Interviewer: The target is a YhcH/YjgK/YiaL family protein from Helicobacter.

Target sequence: MAILGKLNTLEHLFRKTRELETLYSYLTNMLTSEHAWHQALRNQKEGSSKRPLEHGMHAMEIVYRPTQDGVLETHRAYVDFLLVVEGSELVLWNDITDLKVQDSYDASIDRQTYYAHSNPCAIPMHAGMLGIFMDYDAHTTRPMDSKLVRKVVAKVPKELIKLKL

Starting minibinder: DVPLELYANDEELAKYLLTLLRKSGLITEEQKKEALAAYEAARKEKGLGDDDDEMTAFRVDVKEASRARSIIKNHA

Here is the predicted structure of the unmutated complex.
Amino acid sequence: MAILGKLNTLEHLFRKTRELETLYSYLTNMLTSEHAWHQALRNQKEGSSKRPLEHGMHAMEIVYRPTQDGVLETHRAYVDFLLVVEGSELVLWNDITDLKVQDSYDASIDRQTYYAHSNPCAIPMHAGMLGIFMDYDAHTTRPMDSKLVRKVVAKVPKELIKLKL
Amino acid sequence: DVPLELYANDEELAKYLLTLLRKSGLITEEQKKEALAAYEAARKEKGLGDDDDEMTAFRVDVKEASRARSIIKNHA
């Protein structure tokens, strides 16, 4: 089951380990308008930028114009922490047990893809909202009413996932 | 085929984006190799190393430009 909520409300999930507290600080800085990292994303052209983080984590910092649905995907080595910084998009979600595999797992890109489901769960994600997707949480995005989305996908080694519920 | 401009701030990201296009049938392995080589050459010409986070543009001709653009701009 995916975890969804506002980053500020979900702070408690990050308190169990120093690694996760460091991740929370990074995500908070991405929402802080005066922070250099936020400003870099605000000034970024459409595309992706990779930012190394501590403890084997990294982040994909993404600016794009939504035009069509993505492809449902899962990852095995990393857990996705998706934070919307500006704009809105729908996240489409399905448990992988309800899906037909499209491309089998490819370790070189840490990715498996699935054919679209006729009835996905669709959840609006707005600025300041966080989604956490485990290896059974197939996820992608669908356009909403925003012409531009700025977001972060932090890639967290699964070994670091010790969330405090 | 239509030229697609991509941006990446390191070689591993550039390779990752090209691999997504290759696996989707939108470019050939040869096109992937040529585009990655062009990316590396562009960074070398600017004196950029692995520690430099400057975005560098590179190009590849793709089939189905709308789908290709979606893949490289909204990957997760």
């Amino acid at each position: 089951m995916a975890i969804l909520g506002k980053l500020n409300t979900l702070e408690h999930l990050f308190r169990k380990t120093r690694e996760l507290e460091t991740l929370y600080s990074y995500l908070t800085n991405m929402l802080t308008s005066e922070h250099a990292w936020h400003q870099a994303l605000r000034n970024q052209k459409e595309g992706s930028s990779k930012r190394p983080l501590e403890h084997g984590m990294h982040a994909m910092e993404i600016v794009y114009r939504p035009t069509q649905d993505g492809v449902l995907e899962t990852h095995r080595a990393y857990v996705d922490f998706l934070l919307v910084v500006e704009g809105s998009e729908l996240v489409l979600w399905n448990d992988i047990t309800d899906l037909k595999v499209q491309d089998s797992y490819d370790a070189s890109i840490d990715r498996q893809t699935y054919y679209a489901h006729s009835n996905p769960c669709a959840i609006p994600m707005h600025a300041g909202m966080l989604g956490i997707f485990m290896d059974y949480d197939a996820h992608t995005t669908r356009p909403m009413d925003s012409k531009l989305v700025r977001k972060v996908v932090a890639k967290v080694p699964k070994e670091l996932i010790k969330l405090k519920l | 085929d239509v030229p697609l401009e991509l941006y990446a701030n390191d070689e591993e990201l550039a390779k990752y984006l090209l691999t997504l296009l290759r696996k989707s049938g939108l470019i050939t392995e040869e096109q992937k190799k040529e585009a990655l080589a062009a990316y590396e050459a562009a960074r070398k010409e600017k004196g950029l190393g692995d520690d430099d986070d400057e975005m560098t543009a590179f190009r590849v001709d793709v089939k189905e430009a709308s789908r290709a653009r979606s893949i490289i701009k909204n990957h997760a």

Designer: Every structure and change in binding discussed here is a computational prediction, not an experimental observation.

Interviewer: The first variant carries S70T and A76Y. Binder S70, in helix 3, rests against target Q68, while the terminal A76 contacts target V153 and hydrogen-bonds through its backbone to target H75 and K155. Do these mutations make the binder less effective?

Designer: Yes, it is predicted to be less effective, with no reliable bound structure. Tyrosine may be too large for the alanine's space, but the threonine could also be responsible.

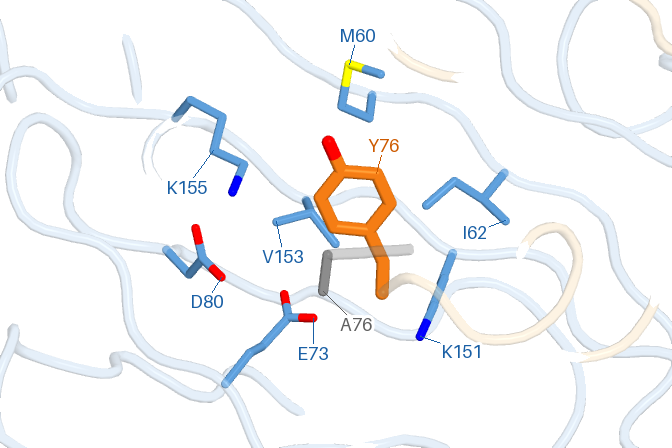
A76Y near target V153 and K155, with the old side chain in gray, the new one in orange and target residues in blue. In every panel, a dashed line is a polar contact in that particular model; the discussion ignores those that don't recur across predictions.

Interviewer: Back on the starting design, take N9D, R67E and S70H. Binder N9, in a loop, hydrogen-bonds to target S49 and the K50 backbone. Binder R67 grazes target Q68, which S70 also contacts. Is this a stronger binder?

Designer: No, it is predicted to be much weaker, and its placement is uncertain. Aspartate lacks asparagine's hydrogen-bond donor, which may matter against a backbone, though all three mutations are suspects.

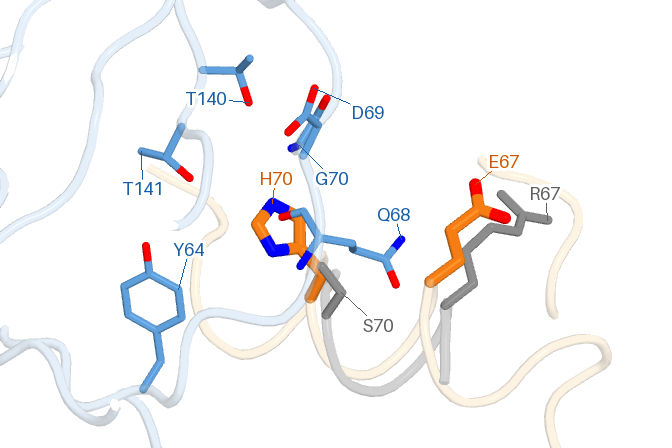
S70H and R67E near target Q68, D69 and G70.

Interviewer: What about Y7L, D10M and A76P? Binder Y7, in strand 1, lightly touches target E46 and S48, D10 brushes target K50, and A76 makes those backbone bonds. Is this a poorer binder?

Designer: Yes, far poorer in the prediction, with no convincing bound arrangement. Proline restricts the backbone and removes its NH, which could disturb the tail, but its effect isn't separable from the others.

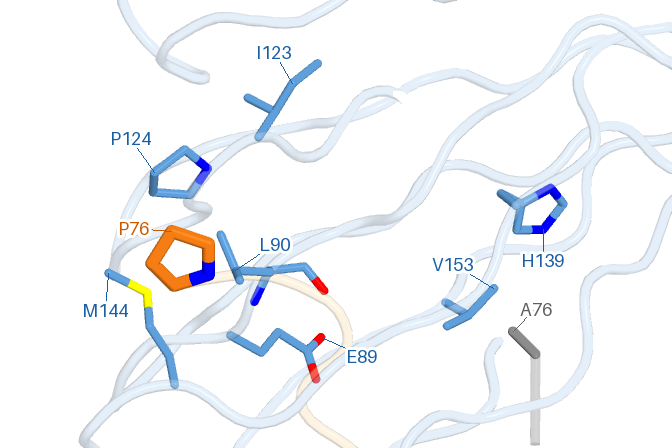
A76P laid onto the parent's pose, with target H139, M144 and V153.

Interviewer: Next come L6I, A8V and S66D. In the binder's strand, L6 has no lasting target contact and A8 just reaches target S48. Binder S66, in helix 3, hydrogen-bonds to target Q68. Is binding enhanced?

Designer: Yes, predicted binding is enhanced, and this becomes the parent. I6 skims target E46 and G47, and V8 sits against S48. D66 contacts target T67 and Q68, with a backbone hydrogen bond to T67. Binder T19 loses target I109, and A76 its bond to target H75. Isoleucine and valine favor strands, so they may steady this edge, though the three mutations share the credit.

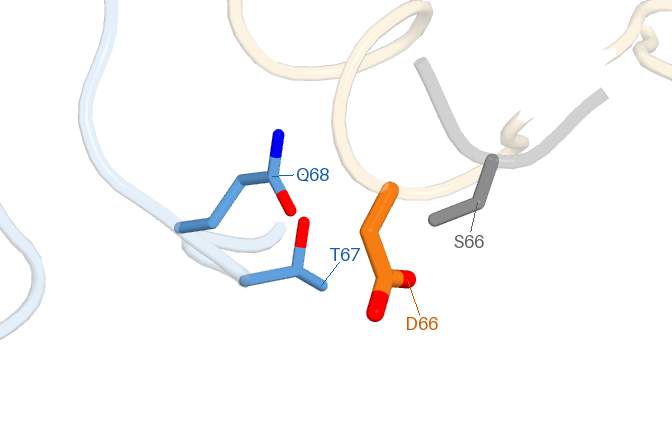
S66D beside target T67 and Q68.

Interviewer: Binder Y16, in helix 1, lies against target I109. Does Y16F make the binder less effective?

Designer: No, it is predicted to be more effective, and F16 is carried forward. The ring keeps its contact with I109, and binder H75 now meets the target's own H75. The hydroxyl made no hydrogen bond to the target, so a fully nonpolar ring probably suits the isoleucine better.

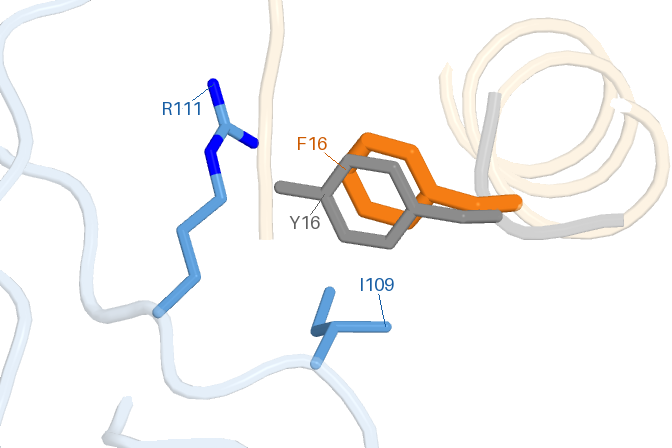
Y16F with target I109 and R111.

Interviewer: Consider R69E, I72E and K73A, all in helix 3. Binder R69 grazes target E46, I72 lies against target E46, G47 and Y64, and K73 contacts Y64 and hydrogen-bonds to target T141. Is this stronger than the parent?

Designer: No, it is modelled as much weaker, without a dependable pose. Plausibly, the new glutamates repel target E46, while alanine gives up the lysine's reach.

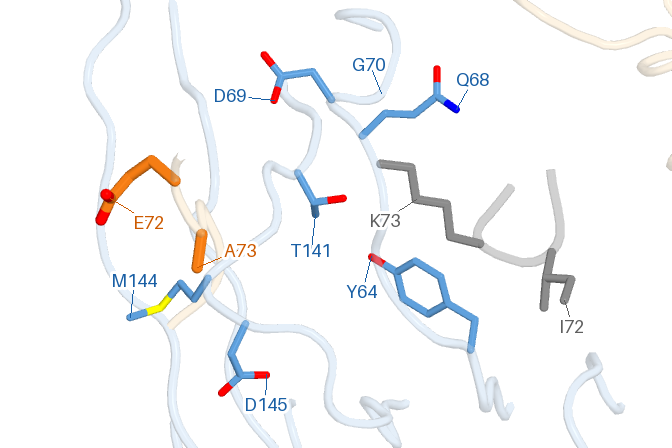
K73A and I72E laid onto the parent's pose, with target Y64, Q68 and T141.

Interviewer: Suppose I6L is paired with I72D. Binder I6 skims target E46 and G47, and I72 covers those two and Y64. Is that a poorer binder?

Designer: Yes, far poorer by prediction, and it has no clear placement on the target. The starting design bound in the model with L6, so suspicion falls on D72. As with glutamate, a negative charge replaces a nonpolar group beside target E46.

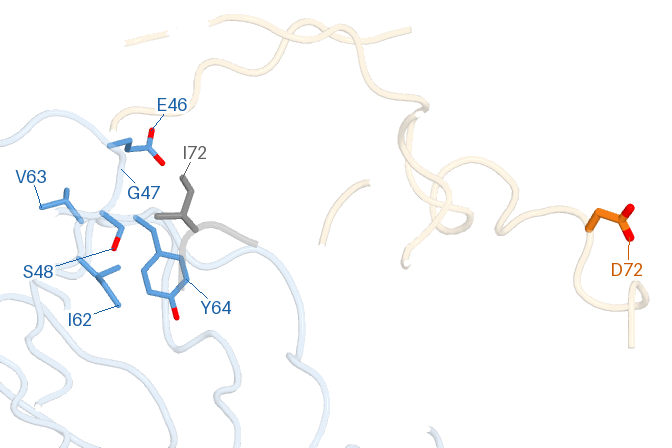
I72D laid onto the parent's pose, with target E46, G47 and Y64.

Interviewer: Binder L13, in helix 1, sits on target S48 and M60. Does L13F enhance binding?

Designer: No, predicted binding is greatly diminished. F13 keeps both contacts and adds target S49 and K50. Elsewhere some contacts form, while binder M55, R67 and I72 lose target S48, Q68 and G47, respectively. The contacts alone don't explain so large a drop, but the ring may be too bulky for the binder to sit well.

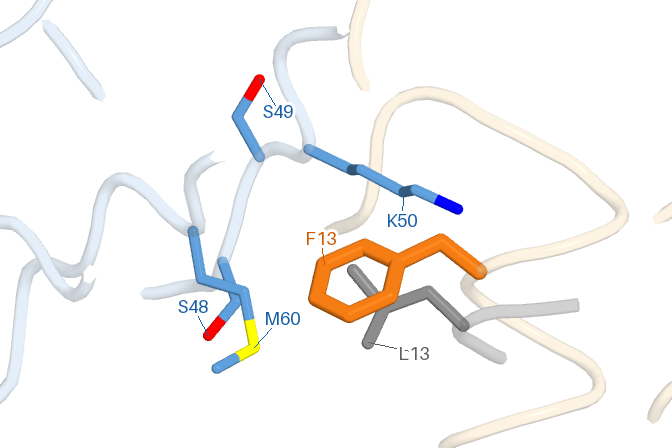
L13F among target S48, S49, K50 and M60.

Interviewer: Now take I6H, Y7K and S70L. Binder I6 skims target E46 and G47. Y7 contacts target K45 and pairs its backbone with E46 and S48, and S70 only brushes target T67 and Q68. Is the binder less effective?

Designer: Yes, it is expected to be much less effective, and its pose shifts. H6 hydrogen-bonds to target S48, and L70 lies along target Q68, D69 and G70. K7 keeps the backbone pairing with S48 but loses it with E46, and sits near the positive K45. That repulsion may outweigh the added contacts.

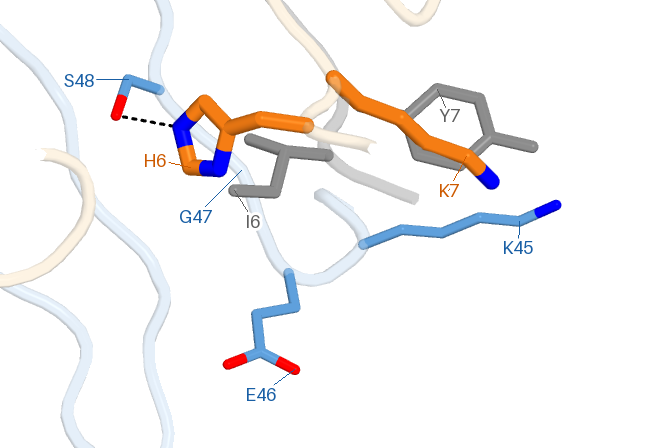
Y7K and I6H beside target K45, E46, G47 and S48.

Interviewer: How about N9A, F16R and L20A? Binder N9 bonds to target S49 and K50, F16 rests on target I109, and L20, also in helix 1, lightly touches I109 and R111. Is this a stronger binder?

Designer: No, it is predicted to be much weaker and adopts a different pose. None of the new residues keeps a stable target contact. Removing hydrogen bonds and nonpolar packing together probably leaves too little to hold the original arrangement.

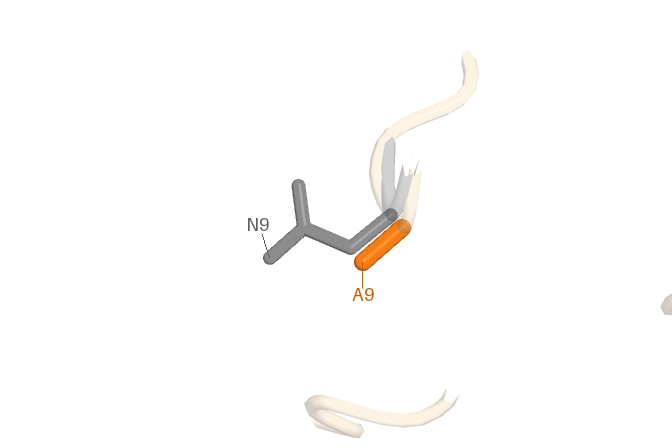
N9A with the old binder laid onto the new pose, and no target residue close enough to draw.

Interviewer: Another variant combines I6R, Y7W and A76D. Binder I6 and Y7 run alongside target K45 to S48. In this parent, A76 contacts target I109 and makes a backbone hydrogen bond to target H58. Is it a poorer binder?

Designer: Yes, the prediction is far poorer, with no trustworthy complex. Larger side chains may crowd the strand pairing, and aspartate adds charge where alanine met a nonpolar residue. Either could contribute.

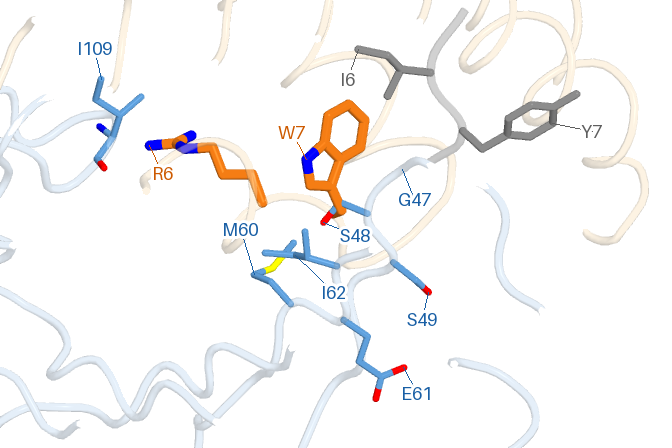
Y7W and I6R laid onto the parent's pose, with target G47, S48, S49 and M60.

Interviewer: Then there are N9Y, D66T and R69Y. Binder N9 holds target S49 and K50, D66 contacts and hydrogen-bonds to target T67, and R69 grazes target E46. Is binding enhanced?

Designer: No, computed binding is sharply diminished, and the pose is unresolved. Like aspartate and alanine, tyrosine probably cannot reproduce N9's hydrogen bonds, although each of those replacements came with other mutations.

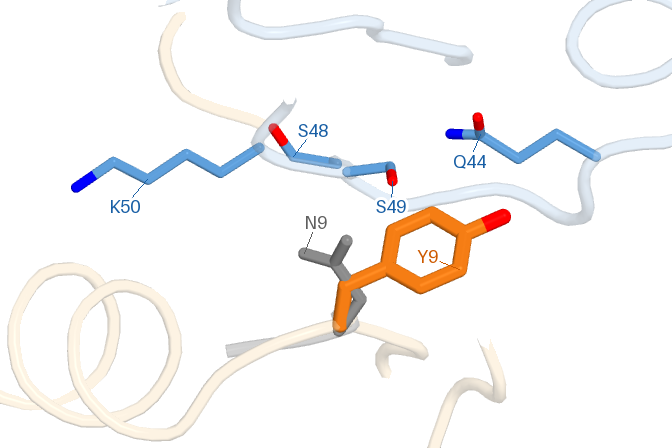
N9Y laid onto the parent's pose, with target S48, S49 and K50.

Interviewer: Take Y7N with K73Y. Binder Y7 contacts target K45 and pairs with the E46 and S48 backbone, while K73 lies on target Y64 and hydrogen-bonds to T141. Do these make the binder less effective?

Designer: No, it is predicted to be far more effective, and becomes the parent. N7 hydrogen-bonds to the backbone of target E46 and stays paired with S48. Y73 spreads across target E46, G47, I62 and Y64, with a backbone hydrogen bond to K151. Binder D10, K23 and M55 gain contacts, while D66, R67 and I72 lose some. The ring likely covers this partly nonpolar patch better than lysine, and asparagine may suit the strand edge, but neither mutation appears alone.

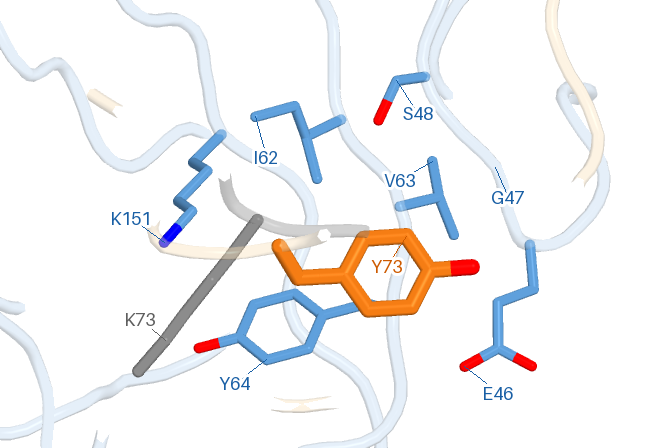
K73Y with target E46, G47, I62, Y64 and K151.

Interviewer: Binder D10, in the loop after the strand, now rests against target K50. Is D10S a stronger binder?

Designer: No, it is predicted to be about equivalent, so D10 stays. Serine lets go of K50, but binder E12 forms a salt bridge with it, which may compensate. A few contacts also shift around binder L13 and the tail.

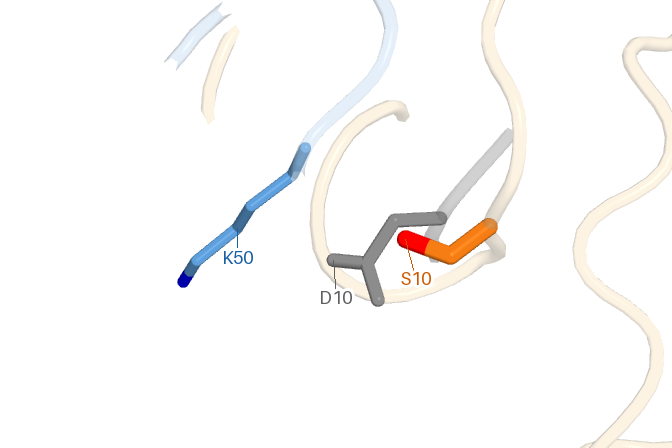
D10S near target K50.

Interviewer: Binder Q31, in helix 2, has no persistent contact with the target. Is Q31E a poorer binder?

Designer: No, the model rates it about the same, and the parent stands. E31 makes no lasting contact either, so its charge presumably has little to act on.

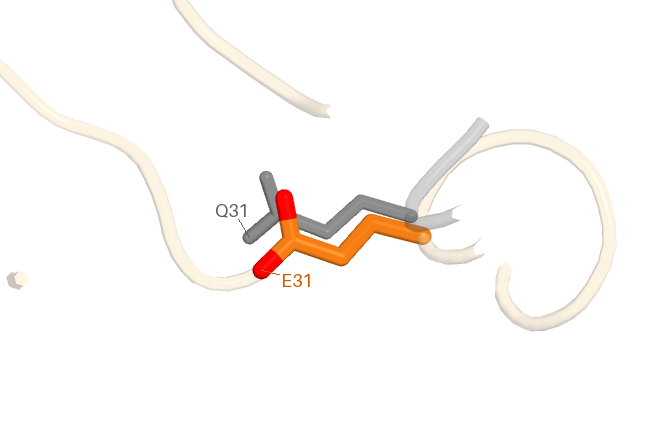
Q31E, with no target residue close enough to draw.

Interviewer: Binder K15, in helix 1, also lacks a steady target contact. Does K15R enhance binding?

Designer: No, predicted binding is essentially unaltered, and K15 is retained. Arginine keeps the charge and stays off the target. The salt bridge between binder E12 and target K50 appears again, without evident benefit.

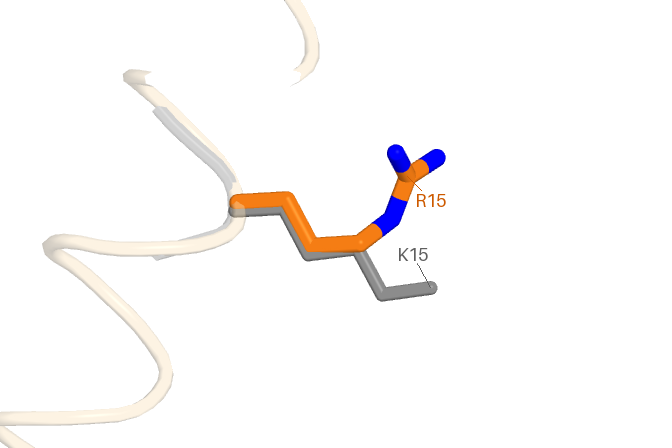
K15R, with no target residue near enough to be shown.

Interviewer: Consider K23M and D66L. Binder K23, in helix 1, contacts target I109 and forms a salt bridge with D106, while D66 lies against target Q68. Is the binder less effective?

Designer: Yes, much less effective in the prediction, with no credible bound structure. Methionine cannot make the salt bridge, and leucine puts a greasy group against a polar loop. Either or both could be responsible.

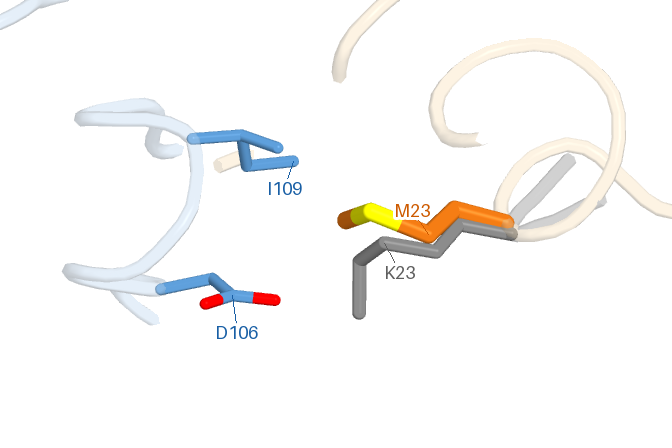
K23M laid onto the parent's pose, with target D106 and I109.

Interviewer: Which design comes out best overall?

Designer: The one carrying L6I, Y7N, A8V, Y16F, S66D and K73Y. It is predicted to bind far better than the starting design, with a confidently modelled interface.

Final sequence: DVPLEINVNDEELAKFLLTLLRKSGLITEEQKKEALAAYEAARKEKGLGDDDDEMTAFRVDVKEADRARSIIYNHA

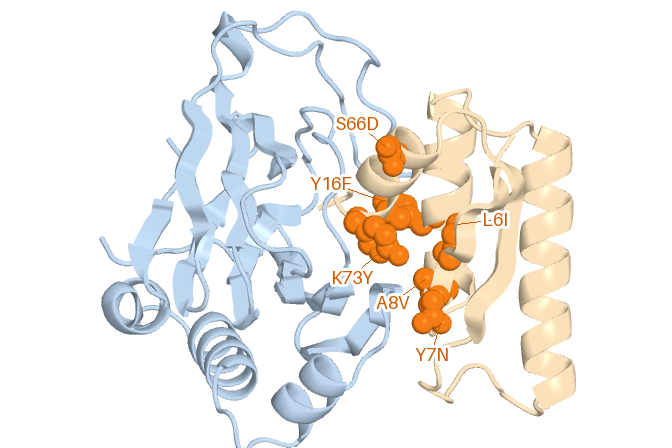
The final complex, with the target in pale blue, the binder in pale orange and side chains that differ from the start as orange spheres.

Interviewer: What does this target want from a binder?

Designer: The predictions favor a short strand along target E46 to S48, with compact side chains such as binder I6, N7 and V8, followed by N9 hydrogen-bonding to target S49 and K50. In helix 1, they favor leucine at 13 against target M60, phenylalanine at 16 against I109, and lysine at 23 beside D106. In helix 3, they favor polar D66 and S70 at target Q68, nonpolar I72, and tyrosine at 73 across target I62 and Y64. In the tail, binder N74 bonds to target T141 and a small A76 fits against V153. Binder positions 10, 15 and 31 tolerate the substitutions tried.

The clearest thing to avoid is phenylalanine at 13, despite its extra contacts. On evidence from combined mutations, the predictions also disfavor an acid at 72, lysine at 7 near target K45, replacing N9 or A76, and giving up the K23 salt bridge.